# Changes to an antibody Fv against a Lacrimispora CopG family protein

The target is a ribbon-helix-helix CopG family protein from Lacrimispora.

Target sequence: MEITKKITIRCPQDRYINLKEKLEKLNMTQSEYLNTLIENDLKDNNVVLNQKELICAISKISTCINHLGENYPEDEDVMKLKEEVRSSWRILS

Starting Fv, numbered sequentially along each chain: VH: QVQLVQSGAEVKKPGSSVKVSCKASGGRFNYFGYGWVRQAPGQGLEWMGVIDLVYGTTDYPQRFQGRVTITADESTATAYMELRSLRSDDTAVYYCARADSVSLPGYLIRYWGQGTLVTVSS VL: DIQMTQSPSSLSASVGDRVTITCRASDMVFALLNWYQHKPGEAPKLLIYSASYLKTGVPSRFSGSGSGTDFTLTINNLQPEDFATYYCQQSFTADGSFGGGTKVEIK

A model of the two together, with the target as the first chain:
């Protein structure tokens, strides 16, 4: 694809300095680095989730599992659900 | 019936350590977390930390980091809390707690032990 | 650390009264808030988990409500066995923060 578009952003000075240090270590241009990030994000097939909404949803699932744990404290399926929700919390935090 | 039975009262000198036991029954020992909560005279409840037997991890509040160690022995279904470098303001009743340790970033305490009085005096 | 503020610190009430205790978190804890009852000489016991669910065996005169940062424990038709200290506790962070407690005394 020979046609390109320009993207311009404002970047806080401290962030810009850190970016330039990273580009030097990677031996990459700013354009190369940013396009790699964009391409990887787009390849991810890719609903951008609001992290706050996801945390809220997982907290609601946790309340349901807490209720199941009161009634079925040693049920293997309940134990599996607990483990999956805990893994989700660890990913988000 | 879930039961948590703790070791008896202890009298300790400042600078020593104490280790309180908590024997669990009425459930599968490794399916839960075992935490500790204390209450000093005239004070509220204070969380001291937990061992999570599902993942084999421990977690302590910063104010107890380095002074408290929580362990468990599966063969006897017993959890332990050791508090080191005791001070007079560590005088309290120490409760063990069985928690649903896996569904939350924090812990829900469903069952409590009877409490162990630890008195620290010279 | 999330701070839990209970109010009032104590109250006096008569058998048959309706009692309301509040708990306020310094930051968002969603519905991950539990209530415990503690009588001197006894182990604490769980009353309400996840803001509003009654633990098995707890009388229906106890109820909990709230989400986010503001929570309420209500005791309807107060009974002699309900004179105790009540604690809230958030379970959203590993700090496991407790409120300062509310002592419910006989008038």
């Amino acid at each position: 694809m020979e046609i390109t578009k320009k993207i311009t952003i404002r970047c806080p000075q401290d962030r810009y300095i850190n970016l330039k240090e990273k580009l030097e270590k990677l031996n990459m241009t700013q354009s190369e680095y940013l396009n790699t990030l964009i391409e990887n994000d787009l390849k991810d097939n890719n609903v951008v989730l609001n992290q706050k909404e996801l945390i809220c949803a997982i907290s609601k699932i946790s309340t349901c599992i807490n209720h199941l744990g009161e009634n079925y404290p040693e049920d293997e399926d309940v134990m599996k659900l607990k483990e999956e929700v805990r893994s989700s919390w660890r990913i988000l935090s | 019936q879930v039961q948590l039975v703790q070791s008896g009262a202890e009298v300790k000198k400042p600078g020593s350590s104490v280790k309180v036991s908590c024997k669990a029954s009425g459930g599968r020992f490794n399916y839960f977390g075992y935490g500790w909560v204390r209450q000093a005279p005239g004070q509220g409840l204070e969380w001291m930390g937990v061992i999570d037997l599902v993942y084999g991890t421990t977690d302590y509040p910063q104010r107890f980091q380095g002074r408290v160690t929580i362990t468990a022995d599966e063969s006897t279904a017993t959890a332990y809390m050791e508090l080191r470098s005791l001070r007079s303001d560590d005088t309290a009743v120490y409760y063990c707690a069985r928690a649903d340790s896996v569904s939350l970033p924090g812990y829900l305490i469903r069952y409590w032990g009877q409490g162990t009085l630890v008195t620290v005096s010279s | 650390d999330i701070q839990m503020t209970q109010s009032p610190s104590s109250l006096s009430a008569s058998v048959g009264d309706r009692v309301t205790i509040t708990c306020r978190a310094s930051d968002m804890v969603f519905a991950l808030l539990n209530w415990y009852q503690h009588k001197p000489g006894e182990a604490p016991k769980l009353l309400i988990y996840s803001a509003s669910y009654l633990k098995t065996g707890v009388p229906s005169r106890f109820s909990g409500s709230g989400s986010g940062t503001d929570f309420t424990l209500t005791i309807n038709n107060l009974q002699p066995e309900d004179f105790a200290t009540y604690y809230c506790q958030q379970s959203f962070t590993a700090d496991g923060s407790f409120g300062g407690g509310t002592k419910v005394e006989i008038k």

None of these binders has been made or tested; structures and binding effects alike are predictions.

## H:D52G/H:L104I/L:F30W

With H:D52G/H:L104I/L:F30W, predicted affinity falls sharply. H: and L: mark the binder's heavy and light chains; unprefixed residues are the target's.

Originally, H:D52 forms a salt bridge with R86, H:L104 grazes S62 and W89, and L:F30 rests against I55, C56 and S59. The variant has no reliable pose, so the lost charge and bulkier ring are only suspects. The starting Fv remains the working design.

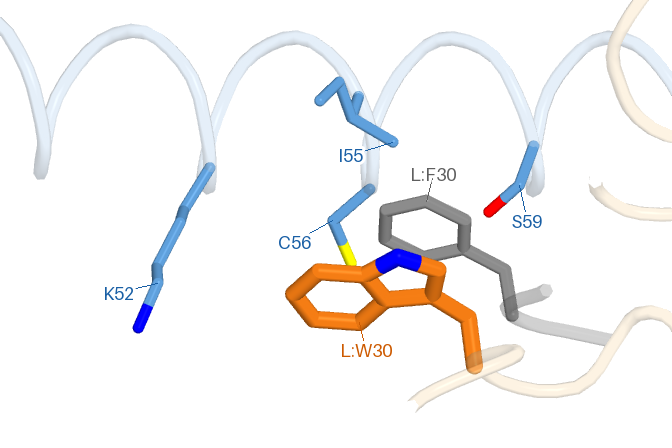
L:F30W near K52, I55, C56 and S59, with the old side chain gray, the new one orange and target residues blue. Only one of the repeated predictions is pictured each time, with dashes for its possible hydrogen bonds; only those that persist from model to model count as bonds in the text.

## H:G27A/H:S101Y/L:Y53F

With H:G27A/H:S101Y/L:Y53F in place, modelled binding is much weaker than for the working design. Beforehand, H:G27 and H:S101 only brush E74 and R86 respectively, while L:Y53 leans on target H67. A large tyrosine might crowd CDR-H3, but no dependable complex emerges to confirm that.

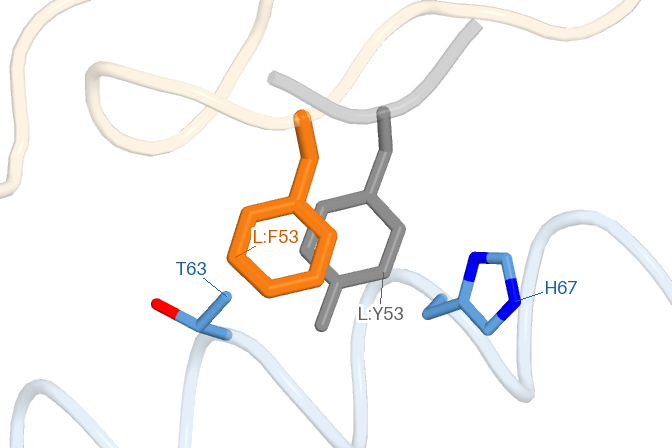
L:Y53F with target T63 and H67.

## H:Y55F/H:S103T/L:A94I

For the binder carrying H:Y55F/H:S103T/L:A94I, predicted association is favored over the working design. In CDR-H2, H:F55 keeps the tyrosine's contact with R86 and adds E83, perhaps because a ring without the hydroxyl fits better along their aliphatic stems. H:T103 retains only S62 among the serine's glancing contacts, and L:I94, like the alanine, has no steady partner. Credit can't be separated, and all three changes carry forward.

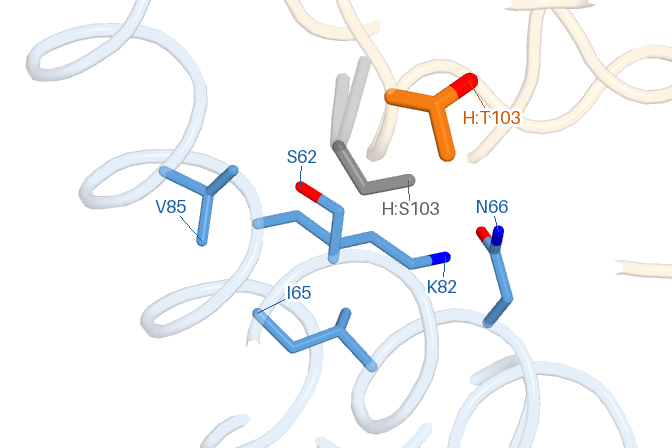
H:S103T with target S62, I65, N66, K82 and V85.

## H:G27A/H:Y107V/L:Y49R

For the H:G27A/H:Y107V/L:Y49R variant, binding is expected to deteriorate severely. H:G27 and H:Y107 hardly reach the target, but framework residue L:Y49 lies against N66, H67 and E70 and hydrogen-bonds to H67. Losing that ring is a plausible cause, though the variant can't be placed with confidence.

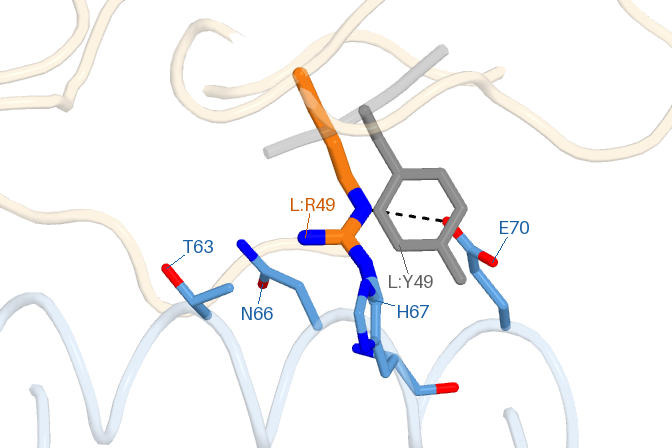
L:Y49R with target T63, N66, H67 and E70.

## L:F30Y/L:Y49S/L:T56R

What L:F30Y/L:Y49S/L:T56R does to predicted binding is reduce it greatly. It adds a hydroxyl to the ring beside I55, removes the L:Y49 ring, and replaces L:T56, which hydrogen-bonds to E70 through both backbone and side chain. Any of these could matter, and there is no trustworthy pose to distinguish them.

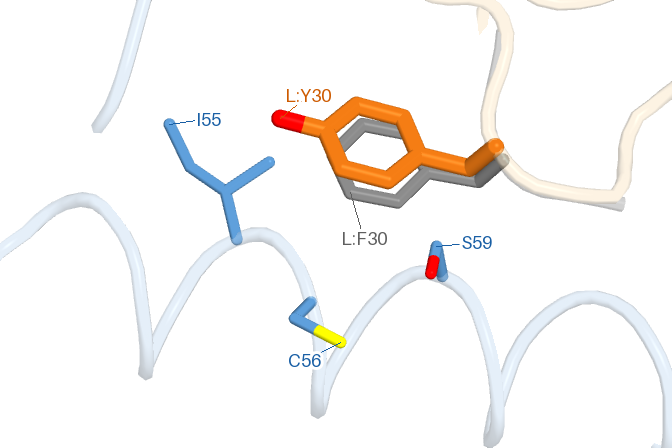
L:F30Y laid onto the earlier design's pose, with target I55, C56 and S59.

## H:R110F

With H:R110F, computed affinity falls. This CDR-H3 arginine hydrogen-bonds to the N66 backbone, lies along G69 and E70, and forms a salt bridge with E70. Phenylalanine keeps only the E70 packing. The light chain gains hydrogen bonds to E70 and T63 while losing one to N66, which apparently doesn't compensate. Arginine stays.

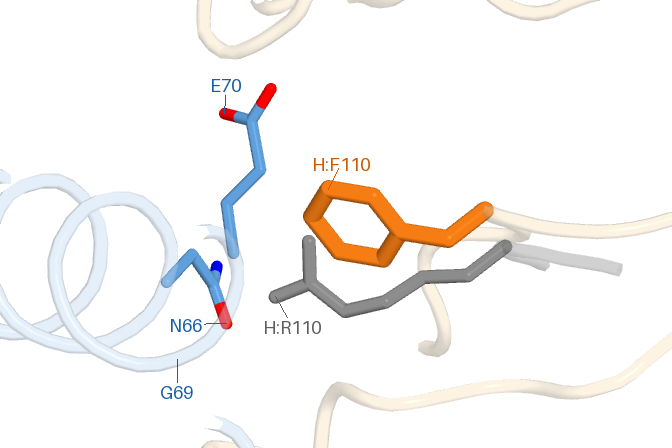
H:R110F with target N66, G69 and E70.

## H:P105M

With H:P105M in place, predicted binding is stronger than for the working design. The proline sits against W89, whereas methionine makes no lasting target contact. Its CDR-H3 neighbors engage instead: H:V102 gains a backbone hydrogen bond to W89, H:T103 meets W89, and H:L104 reaches R90. Removing proline's backbone constraint may let the loop settle better. The change is kept.

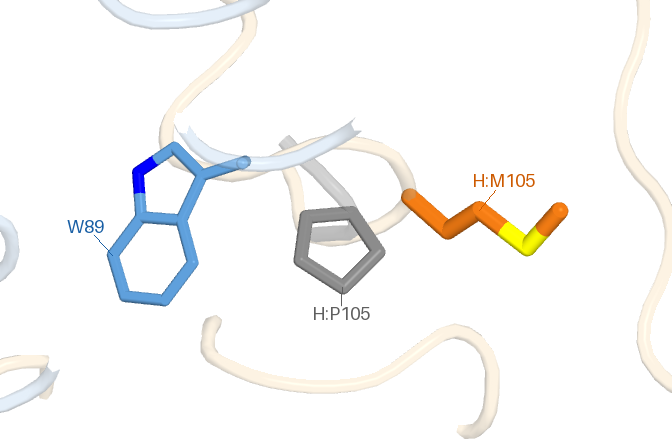
H:P105M with target W89.

## H:L108K

For the binder carrying H:L108K, modelled association is strongly disfavored relative to the working design. The CDR-H3 leucine nestles against N66, and lysine yields no credible pose. Partly burying a charge here could be costly, even with E70 nearby.

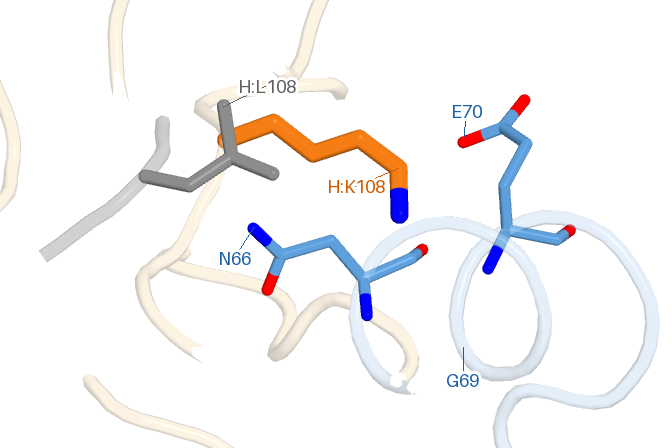
H:L108K laid onto the earlier design's pose, with target N66, G69 and E70.

## H:Y107F

For the H:Y107F variant, binding is predicted to deteriorate. In the working design, H:Y107 now hydrogen-bonds to R86. Phenylalanine can't, and the H:V102 backbone bond to W89 also disappears, suggesting that the hydroxyl helps position the loop. Tyrosine stays.

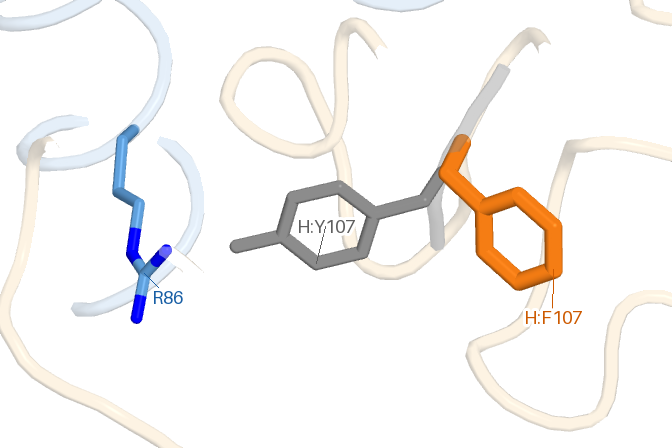
H:Y107F with target R86.

## H:R28N/H:V102S/H:Y107E

H:R28N/H:V102S/H:Y107E reduces computed binding relative to the working design. H:N28 keeps the backbone hydrogen bond to E74 but loses arginine's packing and salt bridge. H:S102 trades backbone bonds to S62 and W89 for a hydrogen bond to N66. H:E107 doesn't hold R86 despite the complementary charge. Each loss may contribute, and none of the changes is kept.

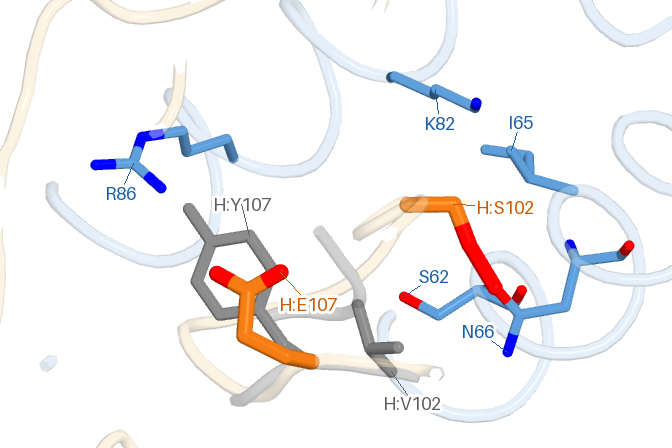
H:V102S and H:Y107E with target S62, I65, N66, K82 and R86.

## H:D100R/H:T103S/L:F30L

With H:D100R/H:T103S/L:F30L, predicted affinity drops steeply. H:D100 normally pairs with K82, so arginine would put like charges together. The other changes trim side chains that meet W89 and the I55 patch. Without a convincing pose, these explanations remain inferences.

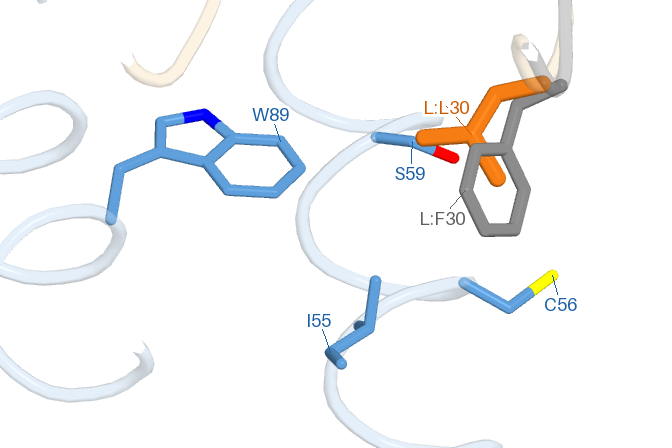
L:F30L laid onto the earlier design's pose, with target I55, C56, S59 and W89.

## H:M105G

With H:M105G in place, modelled binding is stronger than for the working design. Neither residue steadily touches the target. Elsewhere, H:F32 gains packing against E74 and H:D100 against K82, while H:L104 loses a backbone hydrogen bond to R86. These shifts don't clearly explain the gain, though glycine's flexibility may suit the loop. Glycine carries forward.

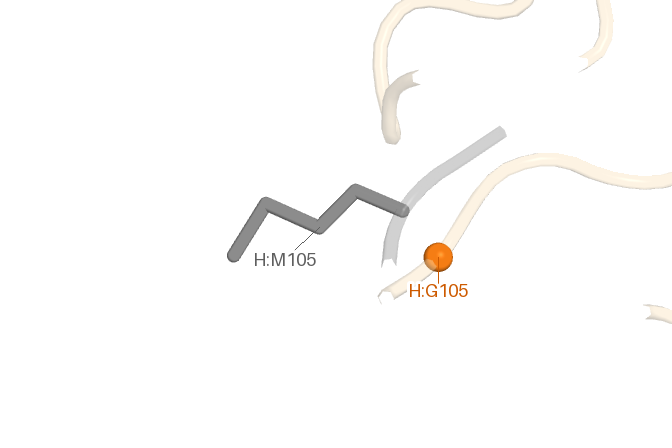
H:M105G, with no target residue close enough to draw.

## H:T103D/L:S50N/L:T56Y

For the binder carrying H:T103D/L:S50N/L:T56Y, predicted association is heavily disfavored. H:T103 makes a backbone hydrogen bond to R86 and presses on W89; aspartate only skims both. L:Y56 loses threonine's hydrogen bonds to E70. L:N50 adds a bond to T63 and packing against N66, but the losses seem to dominate.

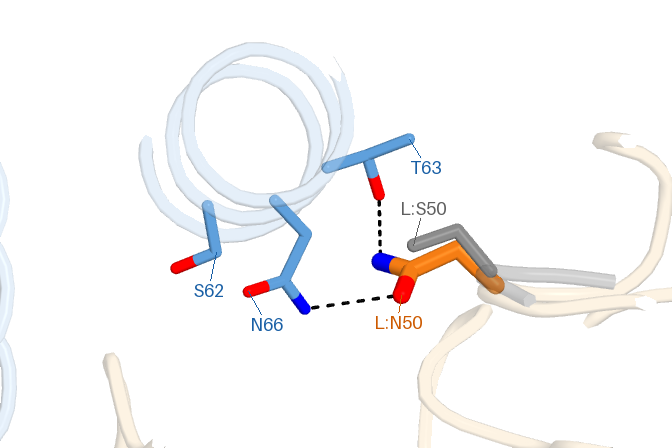
L:S50N with target S62, T63 and N66.

## H:F55L

For the H:F55L variant, binding is expected to persist about unchanged. Phenylalanine spans K82, E83 and R86, while leucine touches only R86. Packing of H:F32 against E74 and H:D100 against K82 also goes, so these contacts appear dispensable. The working design keeps phenylalanine.

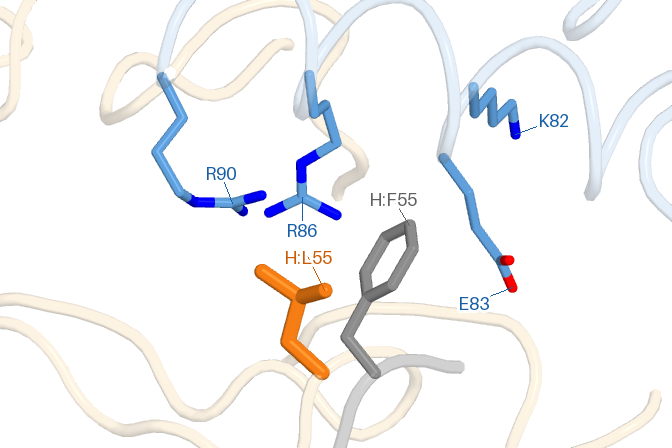
H:F55L with target K82, E83, R86 and R90.

## L:F30L

What L:F30L alone does to predicted binding is reduce it sharply. Leucine in this CDR-L1 position still meets I55 and S59 but no longer reaches W89, and H:V102 loses its packing against S62 and I65. The phenyl ring probably bridges these target residues and helps seat CDR-H3. This change could also account for much of the H:D100R/H:T103S/L:F30L result.

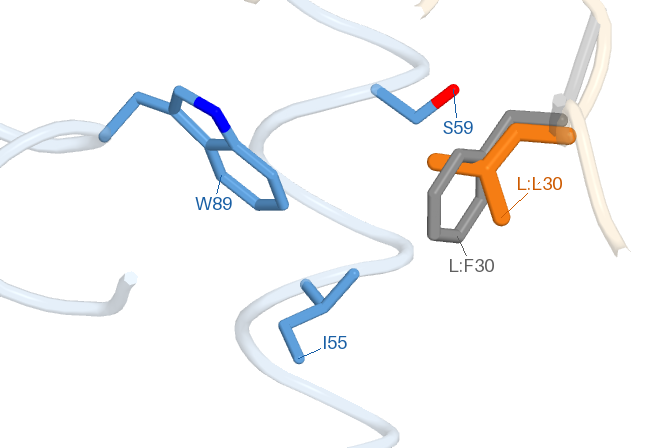
L:F30L with target I55, S59 and W89.

## H:F32Y

With H:F32Y, computed affinity stays about where it was. Both rings lie against P73 and E74 from CDR-H1. Tyrosine adds a hydrogen bond to E74, while H:D100 loses its K82 packing. The new bond may merely replace one to water, and the change isn't kept.

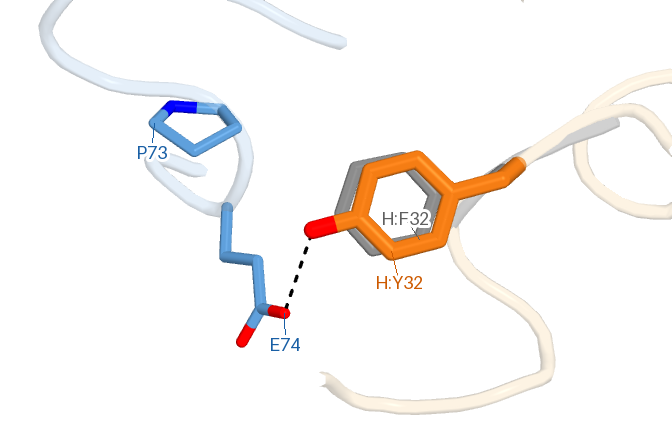
H:F32Y with target P73 and E74.

## The final design and what this target wants

The best design carries H:Y55F/H:S103T/H:P105G/L:A94I and is predicted to bind far better than the start, with a confidently modelled interface.

Final sequence: VH: QVQLVQSGAEVKKPGSSVKVSCKASGGRFNYFGYGWVRQAPGQGLEWMGVIDLVFGTTDYPQRFQGRVTITADESTATAYMELRSLRSDDTAVYYCARADSVTLGGYLIRYWGQGTLVTVSS VL: DIQMTQSPSSLSASVGDRVTITCRASDMVFALLNWYQHKPGEAPKLLIYSASYLKTGVPSRFSGSGSGTDFTLTINNLQPEDFATYYCQQSFTIDGSFGGGTKVEIK

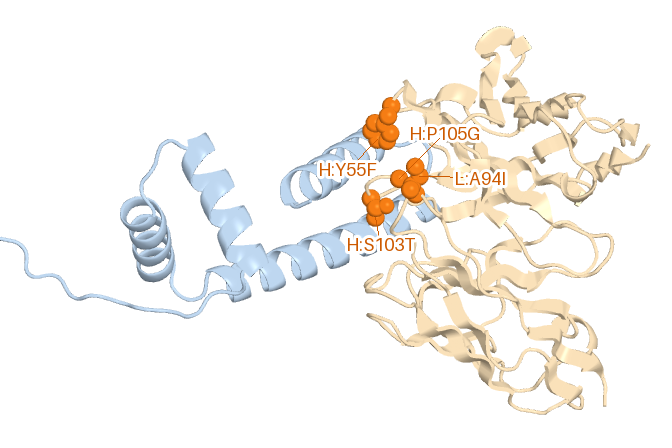
The final complex, with the target pale blue, the binder pale orange and side chains that differ from the start as orange spheres.

The predictions favor phenylalanine at L:30 across I55, S59 and W89, leucine at H:108 against N66, and arginine at H:110 pairing with E70. They also prefer tyrosine at H:107, although its R86 bond isn't among the final contacts. Glycine does best of the residues tried at H:105, apparently letting H:V102, H:T103 and H:L104 lie against the helical surface around W89.

Retaining L:Y49 and L:T56 around E70, H:D100 opposite K82, and H:R28 beside E74 also looks favorable, though that evidence comes from combined changes. There is latitude for phenylalanine or leucine at H:55, and phenylalanine or tyrosine at H:32.

The models argue against leucine at L:30, lysine at H:108, phenylalanine at H:107 or H:110, and proline at H:105.